# Mutating a minibinder against nuclear transport factor 2

The target was nuclear transport factor 2 from Dikarya.

Target sequence: MADYTAVAEQFITYYYSTFDKNMPGLSGLYRPNSLLTFESTQTQGANDIAEKLVSLPFQKVEHQVATKDAQPIPGGGIVVLVTGALKVDDSPAPLNFAQTFILLPEGGSYYVSHDIFKLVYPA

Starting binder sequence: LERIIRELLDYFEELQRELDRSGRPEKFAEAVFYLIRFGTRVLKENGLSKEEEEYVWDEVMREVNRAGREYQRRAAQ

This is the structural model for those sequences.
Amino acid sequence: MADYTAVAEQFITYYYSTFDKNMPGLSGLYRPNSLLTFESTQTQGANDIAEKLVSLPFQKVEHQVATKDAQPIPGGGIVVLVTGALKVDDSPAPLNFAQTFILLPEGGSYYVSHDIFKLVYPA
Amino acid sequence: LERIIRELLDYFEELQRELDRSGRPEKFAEAVFYLIRFGTRVLKENGLSKEEEEYVWDEVMREVNRAGREYQRRAAQ
């Protein structure tokens, strides 16, 4: 059916490029029912999610994607798992993370219905 | 370098007390972001070499990672 692997690859590239270079532009990926869970705290809605992300206390960020996986889900959606590291404010101290997205189809494209982000603290 | 490491860890500990009164992992993560911003300034002001900065961050992040694992484990309860 749909090439969910290709969709996920394109989404991951777009999402992190936009996040790192033009974070306010992410609001267009979310909808009024979209849910972000950031470190176990939930935020709902495109505007509130964008505001939450812009409020994070760093001036500069780079997502370094290490692994990515995707699966189709009922209704034409796609679940995506990403692991990697954040580089914040040019610090050499990377912050490991895991992030899960659920992408749902809308008008020939996809939007983020669910977004779960966690830092991973290695030993 | 040990004094700089201590300064960053003392700042982080104080910041956790101010931001993370609820024990929520979100507030801990915010404290980590603030620590990185503060530490980046401190290291630049002290003129550390790249190798010295990496050493300092390795030492500081060892404690940050330990505490972070504990916070996330408790929040998952």
């Amino acid at each position: 059916m749909a090439d969910y692997t290709a969709v996920a690859e394109q989404f991951i590239t777009y999402y992190y490029s936009t996040f790192d270079k033009n974070m306010p532009g992410l609001s267009g990926l979310y909808r009024p029912n979209s849910l972000l869970t950031f470190e176990s705290t939930q935020t709902q809605g495109a505007n509130d999610i964008a505001e939450k992300l812009v409020s994070l206390p760093f001036q500069k960020v780079e997502h370094q994607v290490a692994t990515k996986d995707a699966q189709p889900i009922p209704g034409g959606g796609i679940v995506v798992l990403v692991t990697g590291a954040l580089k914040v404010d040019d610090s050499p101290a990377p912050l490991n993370f895991a992030q899960t997205f659920i992408l749902l189809p809308e008008g020939g494209s996809y939007y983020v219905s669910h977004d779960i982000f966690k830092l991973v603290y290695p030993a | 370098l040990e004094r700089i490491i201590r300064e960053l860890l003392d700042y982080f500990e104080e910041l956790q007390r101010e931001l993370d009164r609820s024990g929520r992992p979100e507030k801990f993560a915010e404290a980590v972001f603030y620590l990185i911003r503060f530490g980046t300034r401190v290291l630049k002001e002290n003129g550390l070499s790249k190798e010295e900065e990496e050493y300092v961050w390795d030492e500081v992040m060892r404690e940050v990672n330990r505490a972070g694992r504990e916070y996330q484990r408790r929040a998952a309860q």

All structures and changes in binding were predicted by computation, and none was checked by experiment.

## Phenylalanine 33 to tyrosine

The phenylalanine 33 to tyrosine substitution was predicted to reduce affinity. In the binder's second helix, Phe33 had nestled among target Phe38, Pro57, Phe58 and Leu95. Tyrosine reached Val88 and hydrogen-bonded to the backbone of target Pro57 and Gln59, but left Phe38 and Leu95. The polar gains apparently did not repay the lost hydrophobic contact.

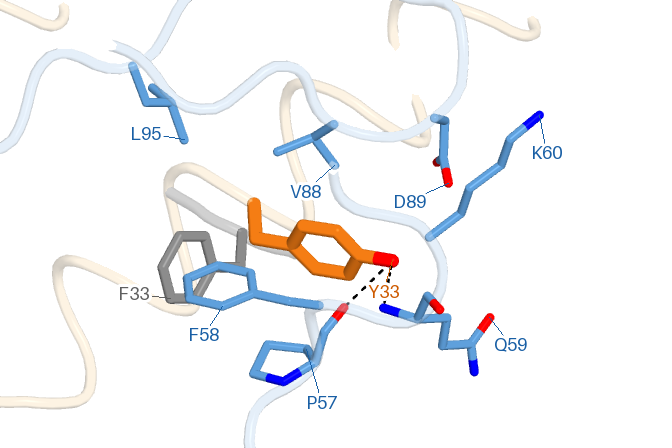
Phenylalanine 33 to tyrosine near target Pro57, Phe58, Gln59 and Leu95, with the old side chain gray, the new one orange and target residues blue. Only one of the repeated predictions is pictured each time, with dashes for its possible hydrogen bonds; the description keeps to bonds found in a majority of the models.

## Glutamine 72 to glycine

In the glutamine 72 to glycine mutant, modelled binding was weaker than in the parent sequence. From the third helix, Gln72 had hydrogen-bonded to target Glu39 and the Leu119 backbone while resting against Tyr121. Glycine, lacking a side chain, kept none of this and may also have loosened the helix.

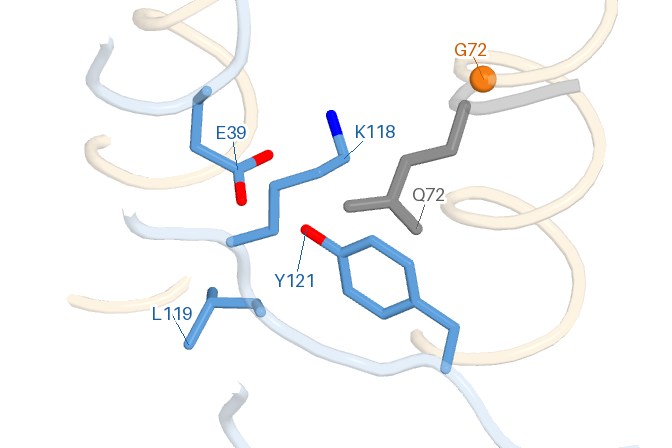
Glutamine 72 to glycine, with target Glu39, Leu119 and Tyr121.

## Asparagine 65 to arginine

The asparagine 65 to arginine mutant was predicted to bind about as well as the parent sequence, which was retained. Asn65, in the third helix, had touched target Tyr121 and Pro122. Arginine gave up Tyr121 and hydrogen-bonded to the Pro122 backbone, while binder Gln72 lost its bond to target Glu39. These changes may have cancelled.

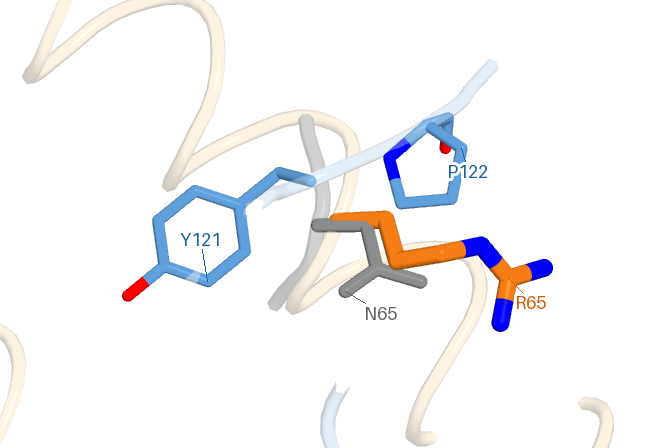
Asparagine 65 to arginine, with target Tyr121 and Pro122.

## Proline 25 to arginine

For proline 25 to arginine, computed binding was about as strong as the parent's. This binder loop proline had only grazed target Glu39 and Ser40, and arginine found no lasting partner. Binder Glu26 lost its salt bridge to target Lys52, while Ala29 and Glu30 gained contacts, suggesting a rearrangement without net benefit.

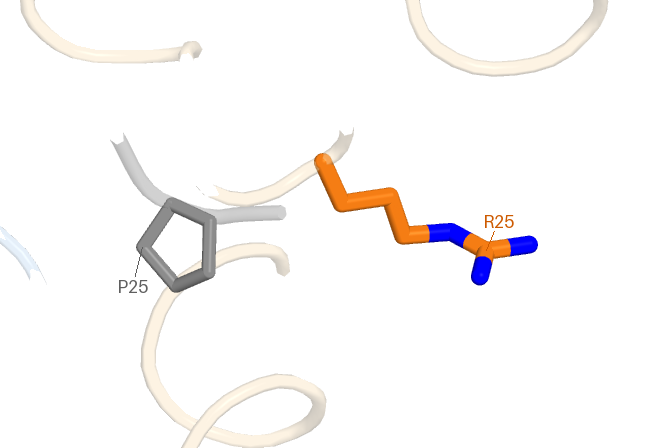
Proline 25 to arginine, with the old binder overlaid on the new pose and no target residue near enough to draw.

## Glutamate 26 to aspartate

Glutamate 26 to aspartate was flagged as a predicted affinity gain. Like glutamate, the shorter acid in this binder loop touched target Phe38 and Thr41, hydrogen-bonded to Thr41 and formed a salt bridge with Lys52. Binder Ala29 shifted from target Glu39 to Phe38. The contacts offered no clear explanation, though a less flexible side chain may cost less to hold in place. This mutant became the parent sequence.

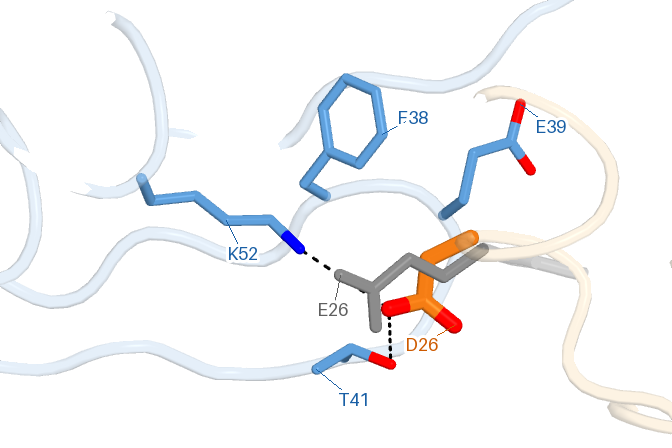
Glutamate 26 to aspartate, with target Phe38, Thr41 and Lys52.

## Isoleucine 36 to valine

The isoleucine 36 to valine substitution was predicted to be neutral and was not kept. Both side chains reached from the second helix to target Val88 and Leu95, so the smaller branched hydrophobe seemed sufficient.

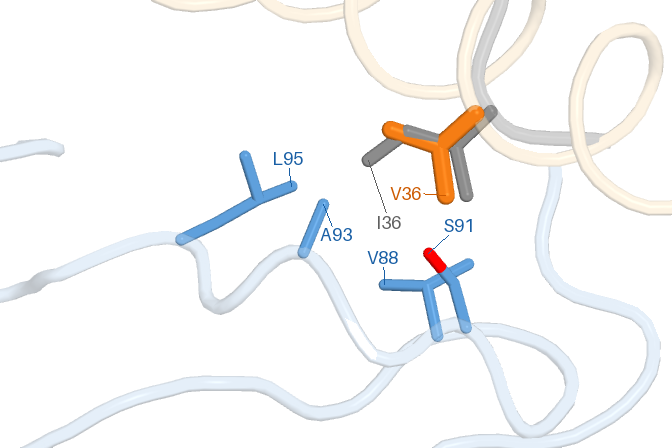
Isoleucine 36 to valine, with target Val88 and Leu95.

## Alanine 75 to asparagine

In the alanine 75 to asparagine mutant, predicted binding was weaker than the parent's. Ala75, near the end of the third helix, had just brushed target Ser40, and asparagine made no stable contact. Binder Asp26 and Ala29 both left target Phe38. That shift, or asparagine's poorer helix propensity, may have been responsible.

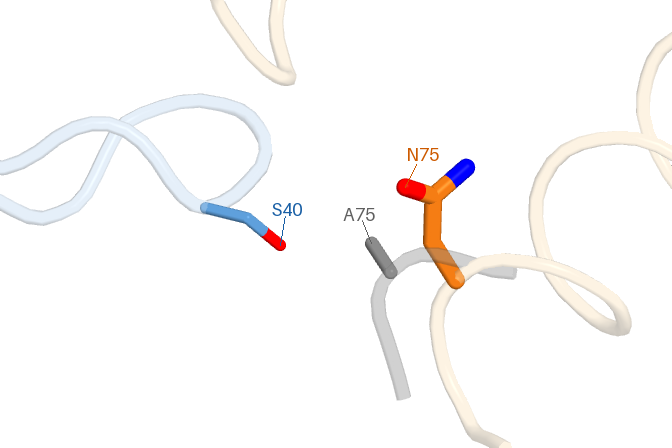
Alanine 75 to asparagine, with target Ser40.

## Glutamate 30 to tyrosine

The glutamate 30 to tyrosine mutant was expected to bind about as well as the parent sequence. In the second helix, tyrosine kept glutamate's contact with target Pro57, reached Leu56 and hydrogen-bonded to Lys52. Binder Asp26 meanwhile traded its side-chain hydrogen bond to target Thr41 for a backbone one. The added contacts brought no evident advantage, and Glu30 stayed.

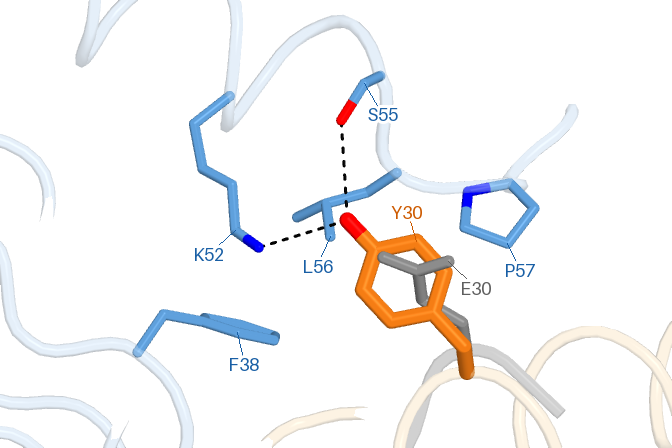
Glutamate 30 to tyrosine, with target Lys52, Leu56 and Pro57.

## Valine 32 to isoleucine

With valine 32 to isoleucine, computed binding fell below the parent's. Val32, in the second helix, had leaned on target Leu95. Isoleucine also reached Tyr121, but binder Gln72 lost its hydrogen bond to target Glu39. The extra bulk may have crowded this region; that bond alone was an unlikely cause, since the neutral Arg65 mutant had lost it too.

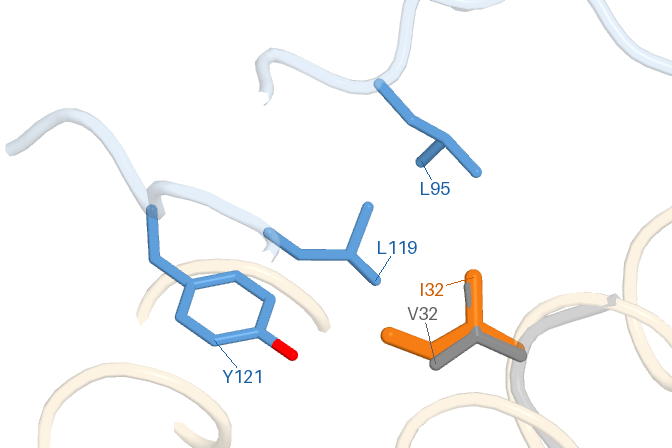
Valine 32 to isoleucine, with target Leu95, Leu119 and Tyr121.

## Arginine 69 to valine

Arginine 69 to valine registered as a predicted affinity loss. From the third helix, Arg69 had stretched along target Tyr121 and Ala123 and hydrogen-bonded to the Pro122 backbone. Valine kept only Tyr121, suggesting that the target's tail favored a long hydrogen-bond donor here.

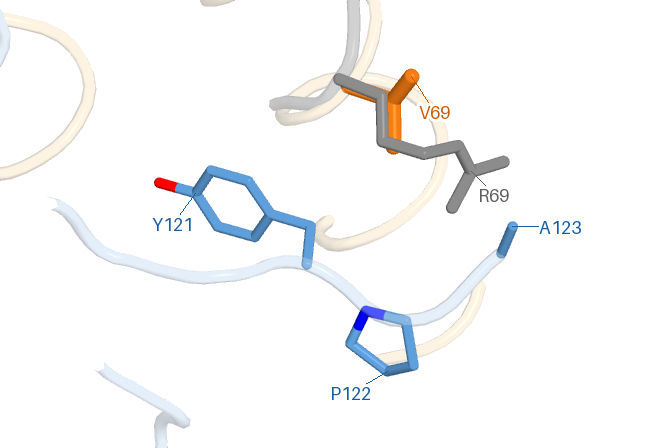
Arginine 69 to valine, with target Tyr121, Pro122 and Ala123.

## Phenylalanine 33 to leucine

The phenylalanine 33 to leucine substitution lowered predicted affinity. In the parent sequence, the ring touched target Phe38, Pro57, Phe58, Leu95 and Leu119, whereas leucine reached only Pro57 and Val88. Together with the tyrosine result, this suggested a pocket suited to a large, wholly nonpolar ring.

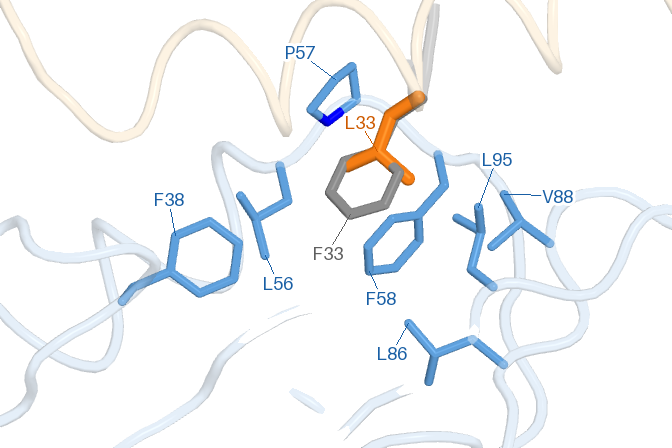
Phenylalanine 33 to leucine, with target Phe38, Pro57, Phe58, Val88 and Leu95.

## Asparagine 65 to tyrosine

In the asparagine 65 to tyrosine mutant, modelled binding roughly matched the parent's. Tyrosine preserved the contacts with target Tyr121 and Pro122 and hydrogen-bonded to the Pro94 backbone, while binder Phe33 slipped from target Phe38. As with arginine, a new backbone bond gave no clear benefit, so Asn65 remained.

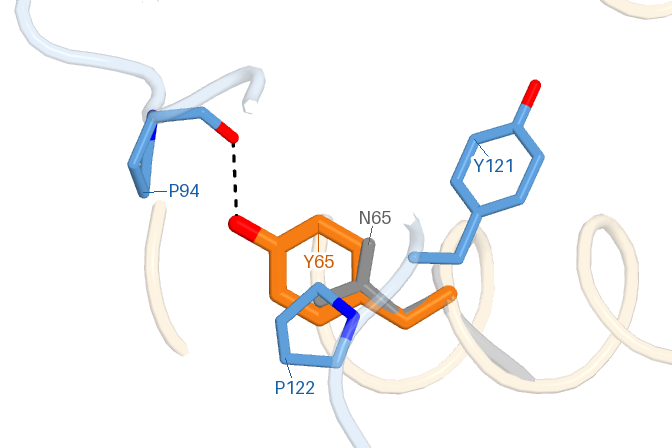
Asparagine 65 to tyrosine, with target Pro94, Tyr121 and Pro122.

## Alanine 29 to leucine

The alanine 29 to leucine mutant was predicted to bind about as avidly as the parent sequence and was set aside. Ala29, in the second helix, had touched only target Phe38; leucine added Glu39 and Leu119. Binder Arg37 gained a hydrogen bond to the target Pro57 backbone, but Phe33 lost contact with target Phe38, perhaps offsetting the gains.

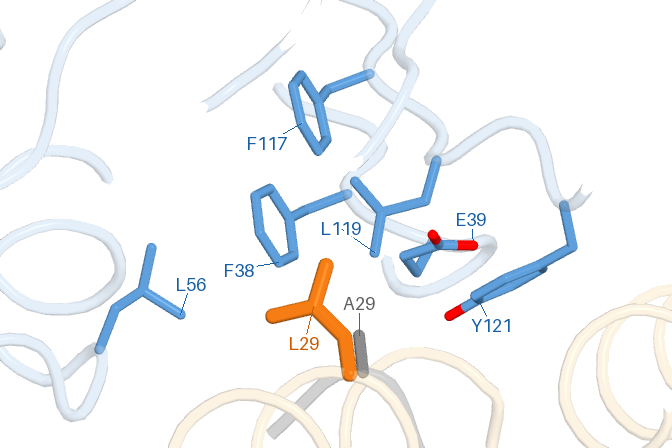
Alanine 29 to leucine, with target Phe38, Glu39 and Leu119.

## Alanine 29 to asparagine

For alanine 29 to asparagine, computed binding was far weaker than the parent's. Asparagine hydrogen-bonded to target Glu39 and Tyr121 and touched Leu119, but abandoned Phe38, as did binder Asp26. Burying an amide beside these nonpolar side chains probably cost more than its hydrogen bonds returned.

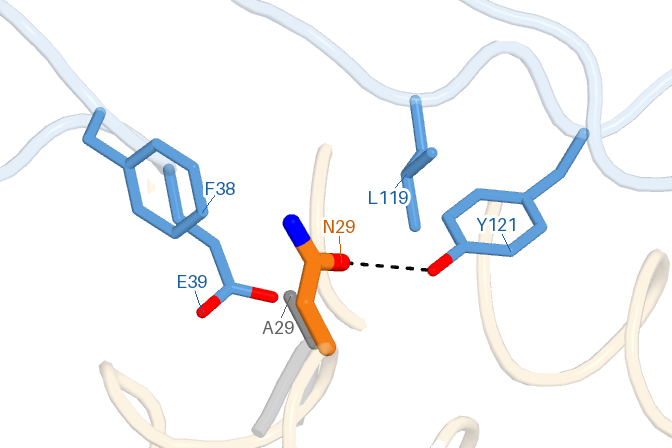
Alanine 29 to asparagine, with target Phe38, Glu39, Leu119 and Tyr121.

## Alanine 29 to isoleucine

Alanine 29 to isoleucine was flagged as a predicted affinity gain. Isoleucine kept target Phe38 and added Glu39 and Leu119. Binder Phe33 and Ile36 gained target Val88 and Ala93, respectively, though Asp26 drew back from target Phe38. Leucine had reached the same partners from position 29 without benefit, so isoleucine's branching near the backbone may have fitted better. This mutant became the parent sequence.

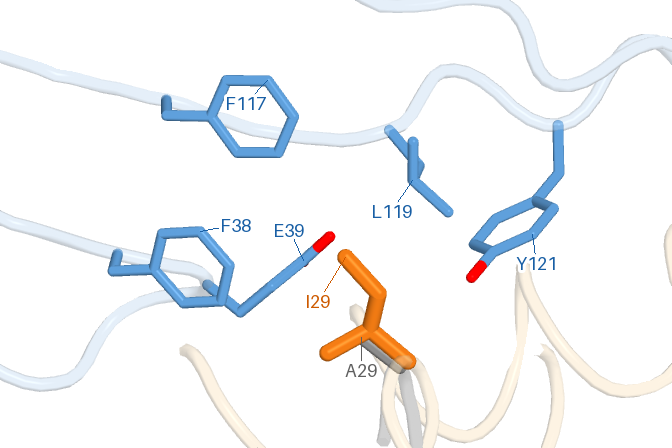
Alanine 29 to isoleucine, with target Phe38, Glu39 and Leu119.

## Isoleucine 36 to histidine

The isoleucine 36 to histidine substitution was predicted to reduce affinity sharply. Histidine kept isoleucine's contacts with target Val88, Ala93 and Leu95 and hydrogen-bonded to Ser91. Binder Asp26 lost its hydrogen bond to target Thr41 but regained the Lys52 salt bridge. Since valine had been tolerated, the polar, bulkier ring probably suited this hydrophobic patch poorly.

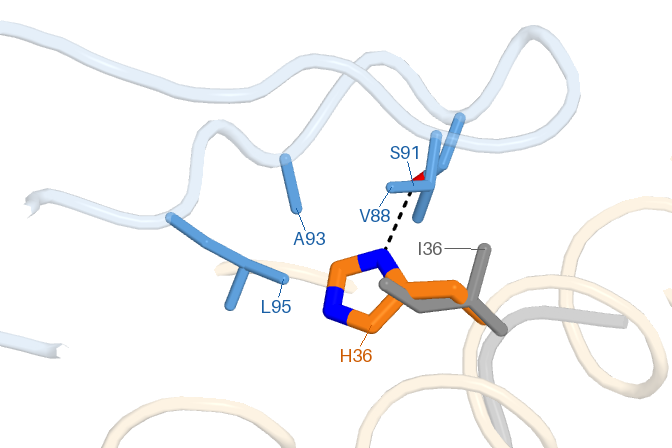
Isoleucine 36 to histidine, with target Val88, Ser91, Ala93 and Leu95.

## The final design and what the target favored

The best design carried glutamate 26 to aspartate and alanine 29 to isoleucine. It was predicted to bind far better than the starting binder, with a confidently modelled interface.

Final binder sequence: LERIIRELLDYFEELQRELDRSGRPDKFIEAVFYLIRFGTRVLKENGLSKEEEEYVWDEVMREVNRAGREYQRRAAQ

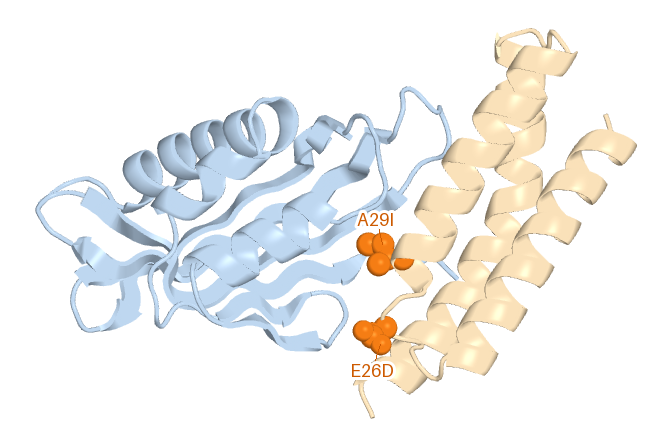
The final complex, with the target pale blue, the binder pale orange and the side chains changed from the start as orange spheres.

The predictions favored a nonpolar face on the binder's second helix: isoleucine at 29 against target Phe38 and Leu119, valine at 32 against Leu95, phenylalanine at 33 among Pro57, Phe58, Val88 and Leu95, and isoleucine or valine at 36 against Val88 and Leu95.

Around that core they favored polar side chains of suitable reach: binder Asp26 at target Thr41, Arg69 at the Pro122 backbone, and Gln72 at Glu39 and the Leu119 backbone. Binder positions 25, 30 and 65 tolerated the replacements tried. Binder Trp57 and Met61 lay against the target loop around Ala93 but went untested.

The predictions argued against polar groups at binder positions 29, 33 and 36, even when these formed new hydrogen bonds. They also disfavored smaller side chains at 33, 69 and 72, isoleucine at 32 and asparagine at 75.